Designing a minibinder for the glycine cleavage system H protein

A phenylalanine sits on a strand among valines and acidic side chains in our target, the lipoyl-binding domain of the glycine cleavage system H protein from Neisseria meningitidis serogroup B. All structures and outcomes here come from computation, and none from experiment.

Target sequence: TITVGITHHAQELLGDIVFVELPEVGANLAAEEQAGVVESVKAASDVYAPIAGEVVAVNEDLPSAPETANSDPYGAGWFFKLK

Starting minibinder, 94 residues: SEARELRELIRLVVRLLIRALRDFLEAVNEGRLRQSLEELQRELERRAERALRRIVEEEGLDGFDIEVVMVVYEDGDGRVKVAIRKMRVRRRNQ

A model of the two together, with the target as the first chain:
């Protein structure tokens, strides 16, 4: 099981994040398949699956508090989990 | 599928809304406005409502119910920011 999110560098490049879209639990993703979206005032970025797998969890707190991806990208700002 | 179509509409509406509000959002996020959080929140709501009405008209989305909640908040460092807390799109059945 791996945890997917954005890097500290990516959140710096995006600036203040306004909106996050996550995949659905149960979705089967191919490697490099678009799994979600991050929008900031300055930019939008797609979030891709790094390997093929099934989405087994999503961070349900993140869409209602997208700024967490800026403040804690490696902790509370996680996006989804693949197995 | 209908779920895929609604997801695509959400992405479109979010992008258009951010674009329509860009100058205001930048000013808020960069700390260039002097108003209180409450005043900024009300201004955001007015601008977002106007922009959403324009988007619905221009994109032909009258057949959908669209709910957007945007907030002005203060981060852990005391800086004022904006976020979308909720975005829902549903096809109107009537």
């Amino acid at each position: 099981t791996i945890t997917v999110g954005i890097t500290h560098h990516a959140q710096e490049l995006l600036g203040d994040i306004v909106f996050v879209e996550l995949p659905e639990v149960g979705a089967n993703l191919a490697a490099e398949e678009q799994a979600g979206v991050v929008e900031s005032v300055k930019a939008a970025s797609d979030v891709y699956a790094p390997i093929a797998g099934e989405v087994v969890a999503v961070n349900e707190d993140l869409p209602s508090a997208p700024e967490t991806a800026n403040s804690d990208p490696y902790g509370a700002g996680w996006f989804f989990k693949l197995k | 599928s209908e779920a895929r179509e609604l997801r695509e509409l959400i992405r479109l509406v979010v992008r258009l809304l951010i674009r329509a509000l860009r100058d205001f959002l930048e000013a808020v996020n960069e700390g260039r406005l002097r108003q209180s959080l409450e005043e900024l929140q009300r201004e955001l709501e007015r601008r977002a409502e106007r922009a959403l009405r324009r988007i619905v008209e221009e994109e032909g989305l009258d057949g959908f119910d669209i709910e957007v909640v945007m907030v002005v908040y203060e981060d852990g460092d005391g800086r004022v920011k904006v976020a979308i807390r909720k975005m829902r799109v549903r096809r109107r059945n009537q």

The binder meets the target with its first helix and two strands. Each round tests one or more swaps in the binder against the baseline, the best design so far.

Round 1. Which way does affinity move with I84M, in the second strand? Prediction: upward. Like the isoleucine before it, Met84 makes a backbone hydrogen bond with target Val18 and rests against Val18 and Phe19. These shared contacts do not explain the gain. I84M joins the baseline.

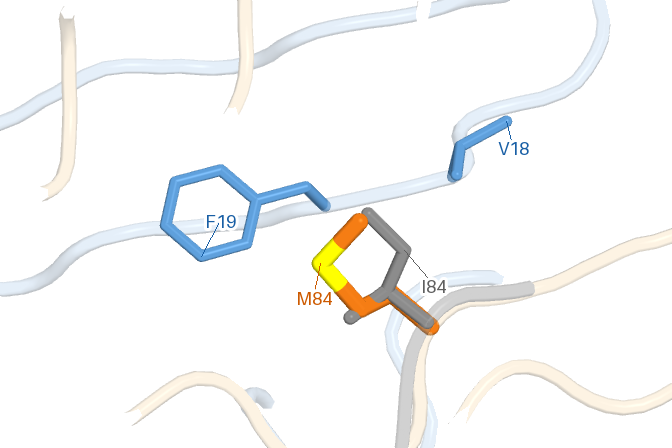
I84M beside target Val18 and Phe19, with the old side chain gray, the new one orange and target residues blue. These views use one predicted model apiece and draw its polar contacts as dashes; the description keeps to bonds found in a majority of the models.

Round 2. Does E26M, in the first helix, impair binding? Prediction: no, binding is left about intact. Glu26 lies against target Val41, which methionine hardly reaches. Elsewhere, hydrogen bonds appear and a salt bridge goes, perhaps balancing out. The baseline keeps Glu26.

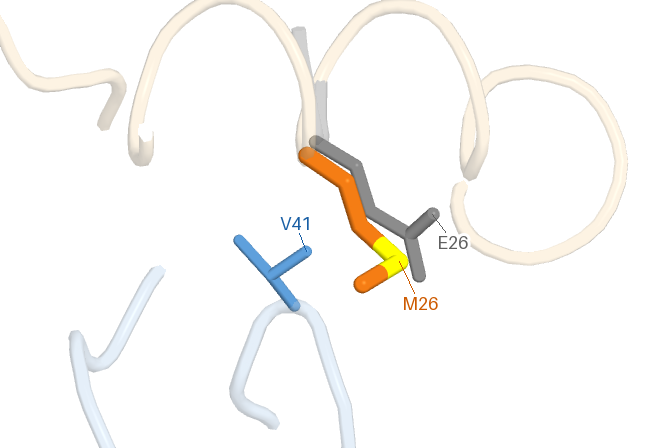
E26M beside target Val41.

Round 3. Does M84V improve binding? Prediction: no, it makes binding far worse. Met84 contacts target Val18 and Phe19, but the valine version cannot be placed reliably. Valine is smaller than both methionine and isoleucine, so it may underfill this hydrophobic spot. Met84 stays.

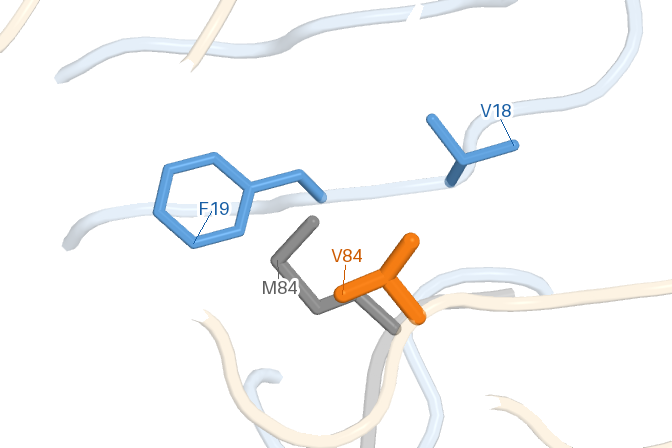
M84V with target Val18 and Phe19.

Round 4. Compared with the baseline, does the version with I10K and M87I bind better? Prediction: no, binding is on a par. In the helix, Lys10 trades isoleucine's contact with target Phe19 for a salt bridge to target Glu21. In the second strand, Ile87 touches that phenylalanine as methionine does, though binder Met84 loses contact with it. Neither swap is kept.

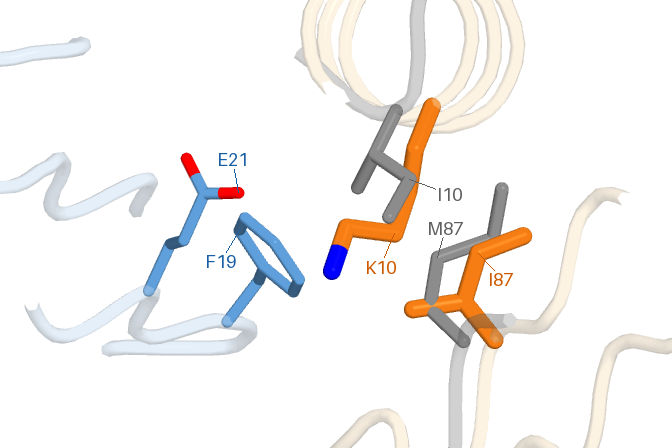
I10K and M87I with target Phe19 and Glu21.

Round 5. Where does affinity go with I18R, in the first helix? Prediction: sharply downward. Ile18 sits against target Val18 and Glu39, and with arginine no dependable binding arrangement emerges. Despite the nearby acid, a long charged side chain seems ill suited to this partly nonpolar spot. Ile18 stays.

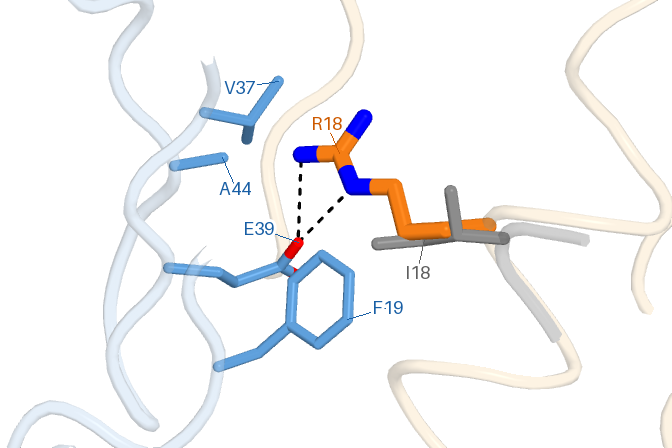
I18R, with the old binder laid onto the new pose, and target Phe19, Val37, Glu39 and Ala44.

Round 6. Does K81G, in the second strand, impair binding? Prediction: no, it is essentially unchanged. Glycine gives up the salt bridge from Lys81 to target Asp16, while binder Asn29 settles against that aspartate. The bridge appears dispensable, but the baseline keeps Lys81.

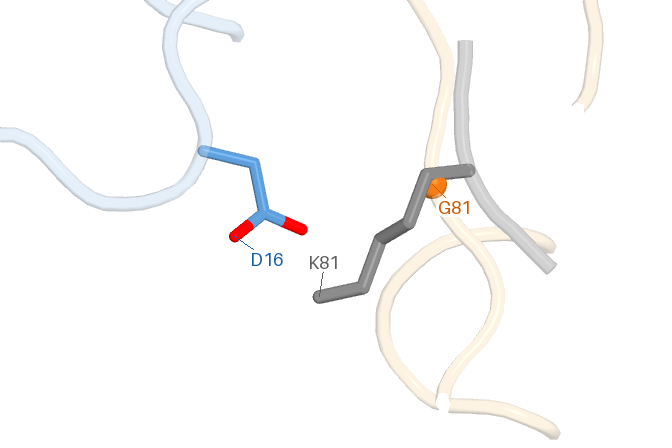
K81G beside target Asp16.

Round 7. Do V82L and M84I, both in the second strand, improve binding? Prediction: no, they are roughly neutral. Leu82 presses on target Val18, which Val82 only grazes, and Ile84 retains methionine's contacts. Salt bridges elsewhere are both lost and gained. The baseline stands.

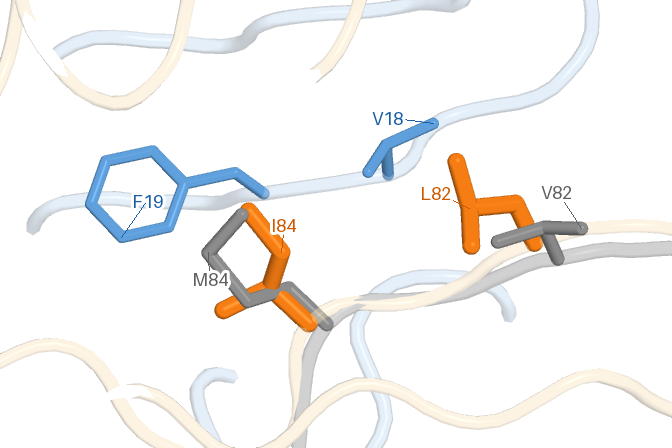
V82L and M84I with target Val18 and Phe19.

Round 8. Against the baseline, has binding improved in the V82Y version? Prediction: no, it has declined steeply. Val82 only brushes target Ile17 and Val18, yet tyrosine leaves the binder's placement uncertain. A space that accepts leucine may be too tight for an aromatic ring. Val82 stays.

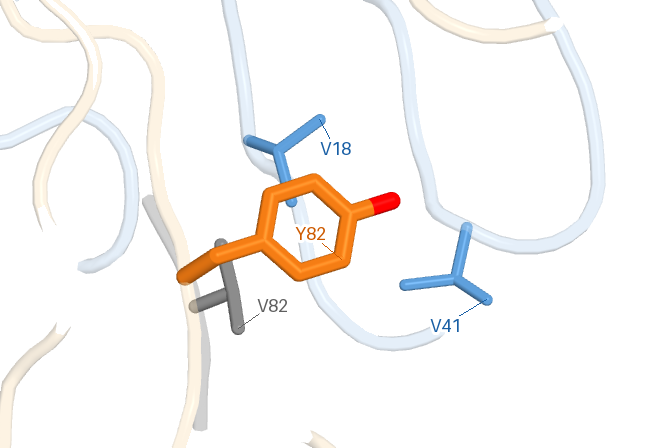
V82Y with target Val18 and Val41.

Round 9. Which direction does affinity take with V14W and L25W, both in the first helix? Prediction: far downward. Val14 lies against target Phe19 and Glu39, and Leu25 against target Val41. With both tryptophans, no convincing complex forms. Crowding is plausible, though this round cannot separate the swaps. Both are dropped.

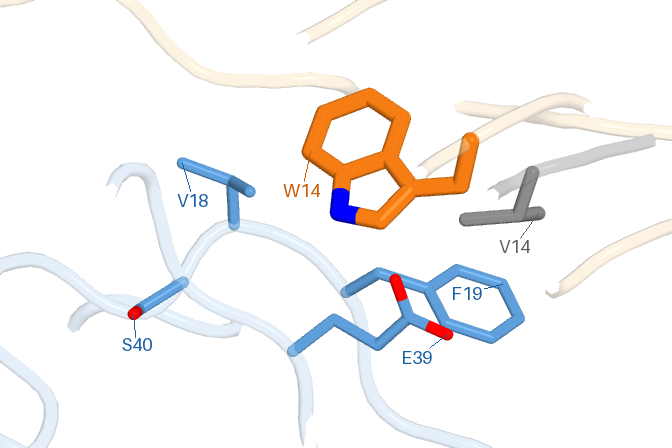
V14W with target Val18, Phe19, Glu39 and Ser40.

Round 10. Do V14E and the first-strand swap M70I impair binding? Prediction: yes, severely. The binder finds no reliable position. Glu14 would bring a negative charge to valine's place beside target Phe19 and Glu39, whereas Met70 scarcely meets target Val18. That makes V14E the likelier cause, without isolating it. Neither is kept.

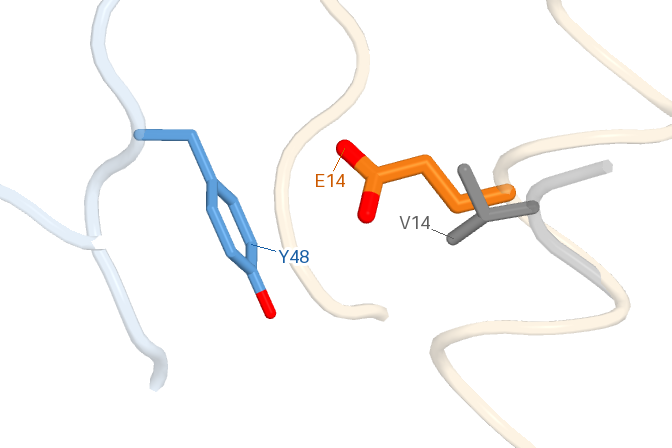
V14E, with the old binder laid onto the new pose, and target Tyr48.

Round 11. Do N29F, in the first helix, and M87I improve binding? Prediction: yes, greatly. Asn29 hardly reaches target Asp16 and Val41, while Phe29 lies against both and against target Val18. Ile87 keeps the contact with target Phe19. Elsewhere, binder Tyr73 gains a hydrogen bond to target Glu67, binder Arg22 meets target Val41, and binder Ile10 leaves target Phe19. A ring covering the target's valines is an appealing explanation, but neither swap is tested alone. Both join the baseline.

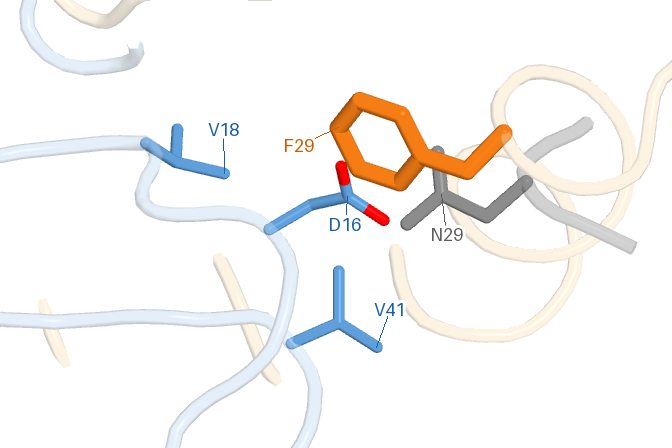
N29F with target Asp16, Val18 and Val41.

Round 12. Does the version with V82I and M84I bind better than this baseline? Prediction: no, binding has declined. Ile82 skims target Ile17 and Val18 just as valine does. Ile84 preserves the backbone bond to target Val18 and the contact with Phe19. These local contacts leave the decline unexplained, and both swaps are dropped.

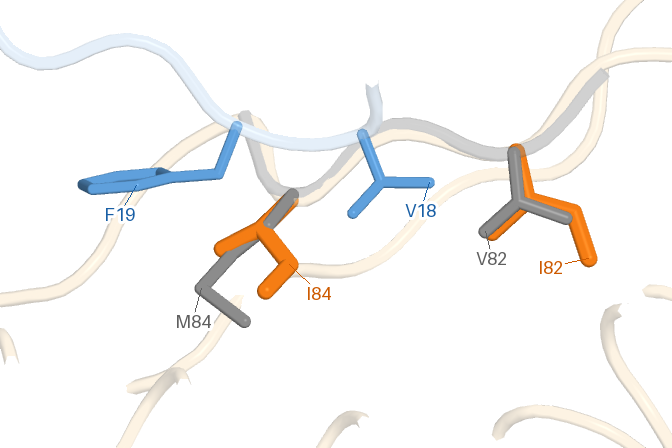
V82I and M84I with target Val18 and Phe19.

Round 13. Which way does affinity move with Y73Q, in the first strand? Prediction: a long way downward. Tyr73 lies against target Glu67 and hydrogen-bonds to it, while glutamine makes only glancing contact with target Ser64 and Glu67. Binder Arg85 also loses its hydrogen bond to the backbone of that serine. Glutamine probably lacks the reach and flat surface needed here. Tyr73 stays.

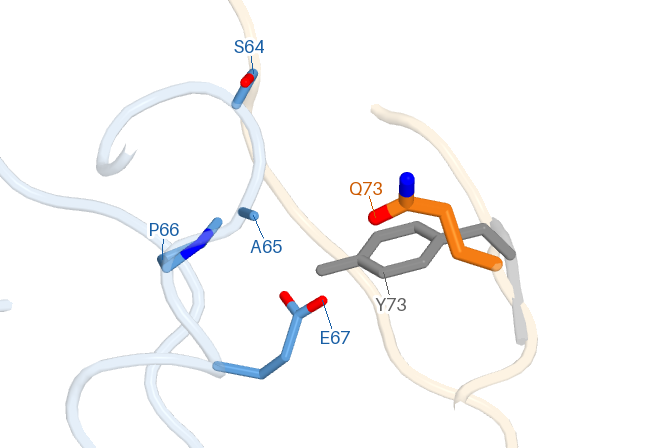
Y73Q with target Ser64, Ala65, Pro66 and Glu67.

Round 14. Do R15H, in the first helix, and M84W impair binding? Prediction: yes, heavily. His15 replaces arginine's salt bridge to target Glu39 with a hydrogen bond and close contact. Trp84 still touches target Phe19 and bonds to the backbone of Val18, but the backbone-to-backbone pairing is gone. The bulky ring may disturb that pairing, though either swap could contribute. Neither is kept.

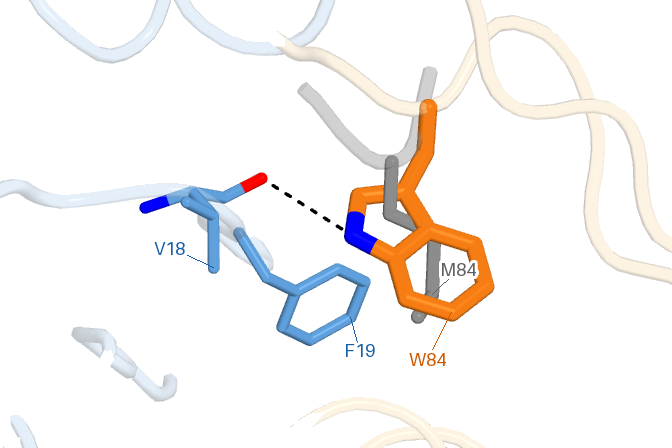
M84W with target Val18 and Phe19.

Round 15. Does M84I alone improve binding? Prediction: no, it is roughly neutral. Isoleucine keeps the backbone bond to target Val18 and the contact with Phe19. Methionine's advantage in round 1 thus seems to depend on context, and the decline in round 12 points to V82I or the combination. Met84 stays.

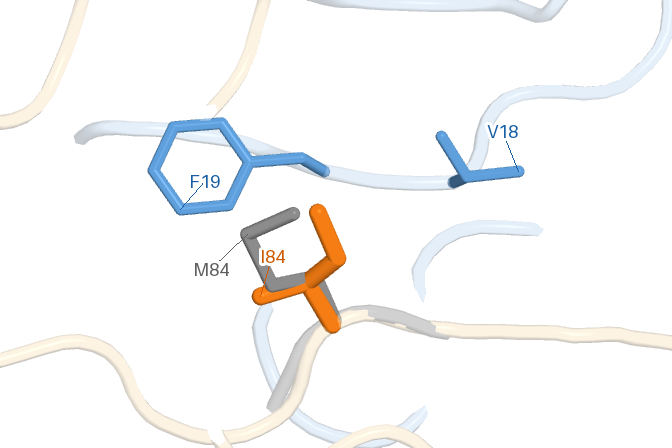
M84I with target Val18 and Phe19.

Round 16. Next to the baseline, does the V14H version show improved binding? Prediction: no, binding has fallen sharply. Valine fits against target Phe19 and Glu39, whereas histidine yields no trustworthy placement. Together with the tryptophan and glutamate variants, this suggests that binder position 14 needs something small and nonpolar. Val14 stays.

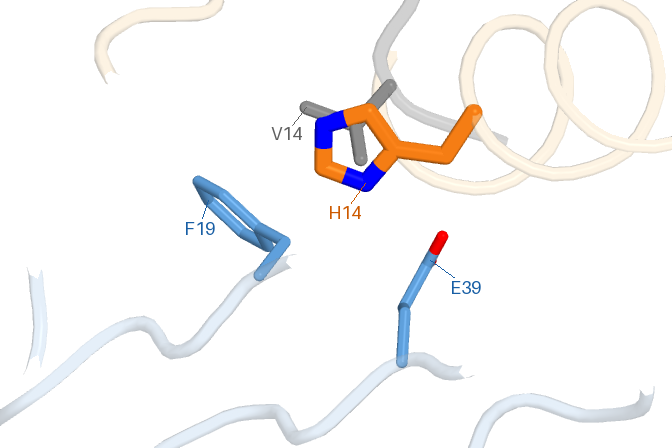
V14H with target Phe19 and Glu39.

Round 17. Where does affinity go with I10K alone? Prediction: slightly upward. In this baseline Ile10 has no consistent partner on the target, and Lys10 forms a salt bridge with target Glu21. Unlike in round 4, the swap sacrifices no contact with target Phe19, which may account for the small gain. I10K joins the baseline.

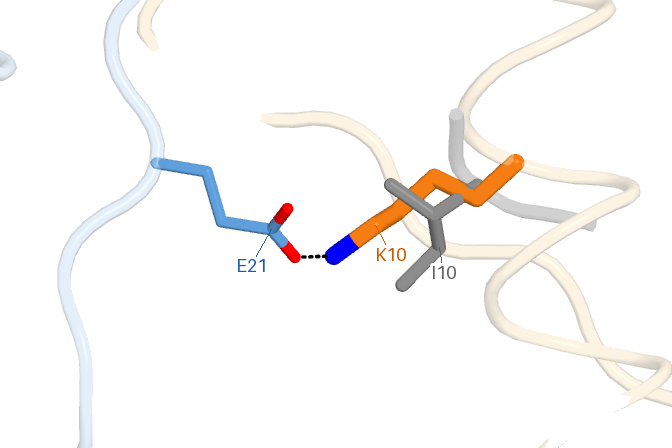
I10K beside target Glu21.

Round 18. Does Y73V impair binding? Prediction: yes, binding is impaired. Valine scarcely reaches target Glu67 and has no hydroxyl to replace tyrosine's hydrogen bond. As with glutamine, the loss suggests that the ring, its hydroxyl or both matter. Tyr73 stays.

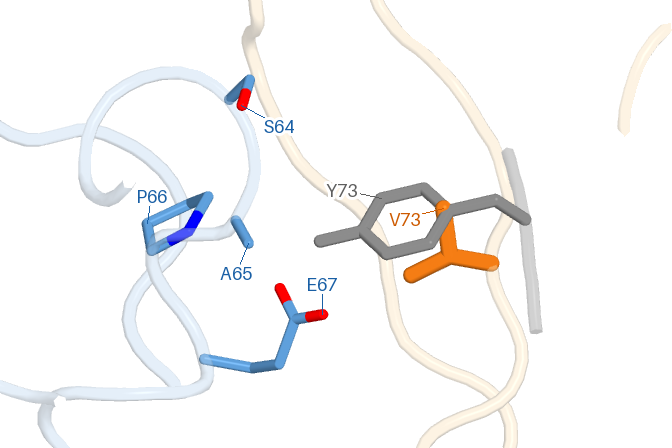
Y73V with target Ser64, Ala65, Pro66 and Glu67.

Round 19. Does L25W alone improve binding? Prediction: no, it makes binding far worse. Leu25 touches target Val41, and tryptophan reaches target Val18 as well. However, binder Arg22 and Glu26 both come away from target Val41, so the large ring may be displacing its neighbors. It could also have contributed to the loss in round 9. Leu25 stays.

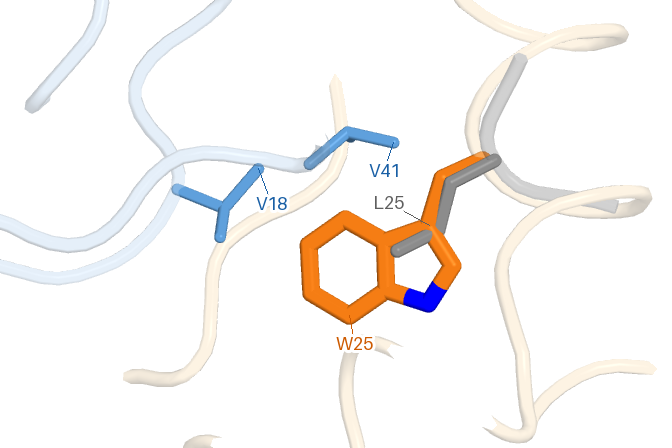
L25W with target Val18 and Val41.

The best design overall is the baseline from round 17, carrying I10K, N29F, I84M and M87I. It is predicted to bind far better than the start, with moderate confidence in the modelled interface.

Final sequence: SEARELRELKRLVVRLLIRALRDFLEAVFEGRLRQSLEELQRELERRAERALRRIVEEEGLDGFDIEVVMVVYEDGDGRVKVAMRKIRVRRRNQ

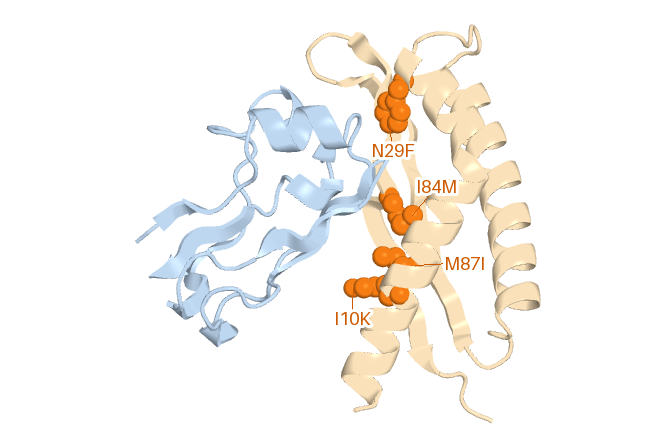
The whole final complex, with the target pale blue, the binder pale orange and side chains that differ from the start as orange spheres.

What does this target want from a binder? The predictions favor well-fitted nonpolar side chains over target Val18, Phe19 and Val41. On the binder's helix, that means a small valine at 14, isoleucine at 18 and leucine at 25. Phenylalanine at 29, introduced together with isoleucine at strand position 87, gives the largest predicted gain. At binder position 84, methionine or isoleucine covers target Phe19 while the backbone pairs with target Val18.

Around that patch, the predictions favor binder Tyr73 against target Glu67 and, more modestly, binder Lys10 opposite target Glu21. They argue against bulky or charged residues at binder position 14, arginine at 18, tryptophan at 25, glutamine or valine at 73, tyrosine at 82 and valine at 84. Isoleucine at 82 and tryptophan at 84 are suspect too, though each appears only alongside another swap.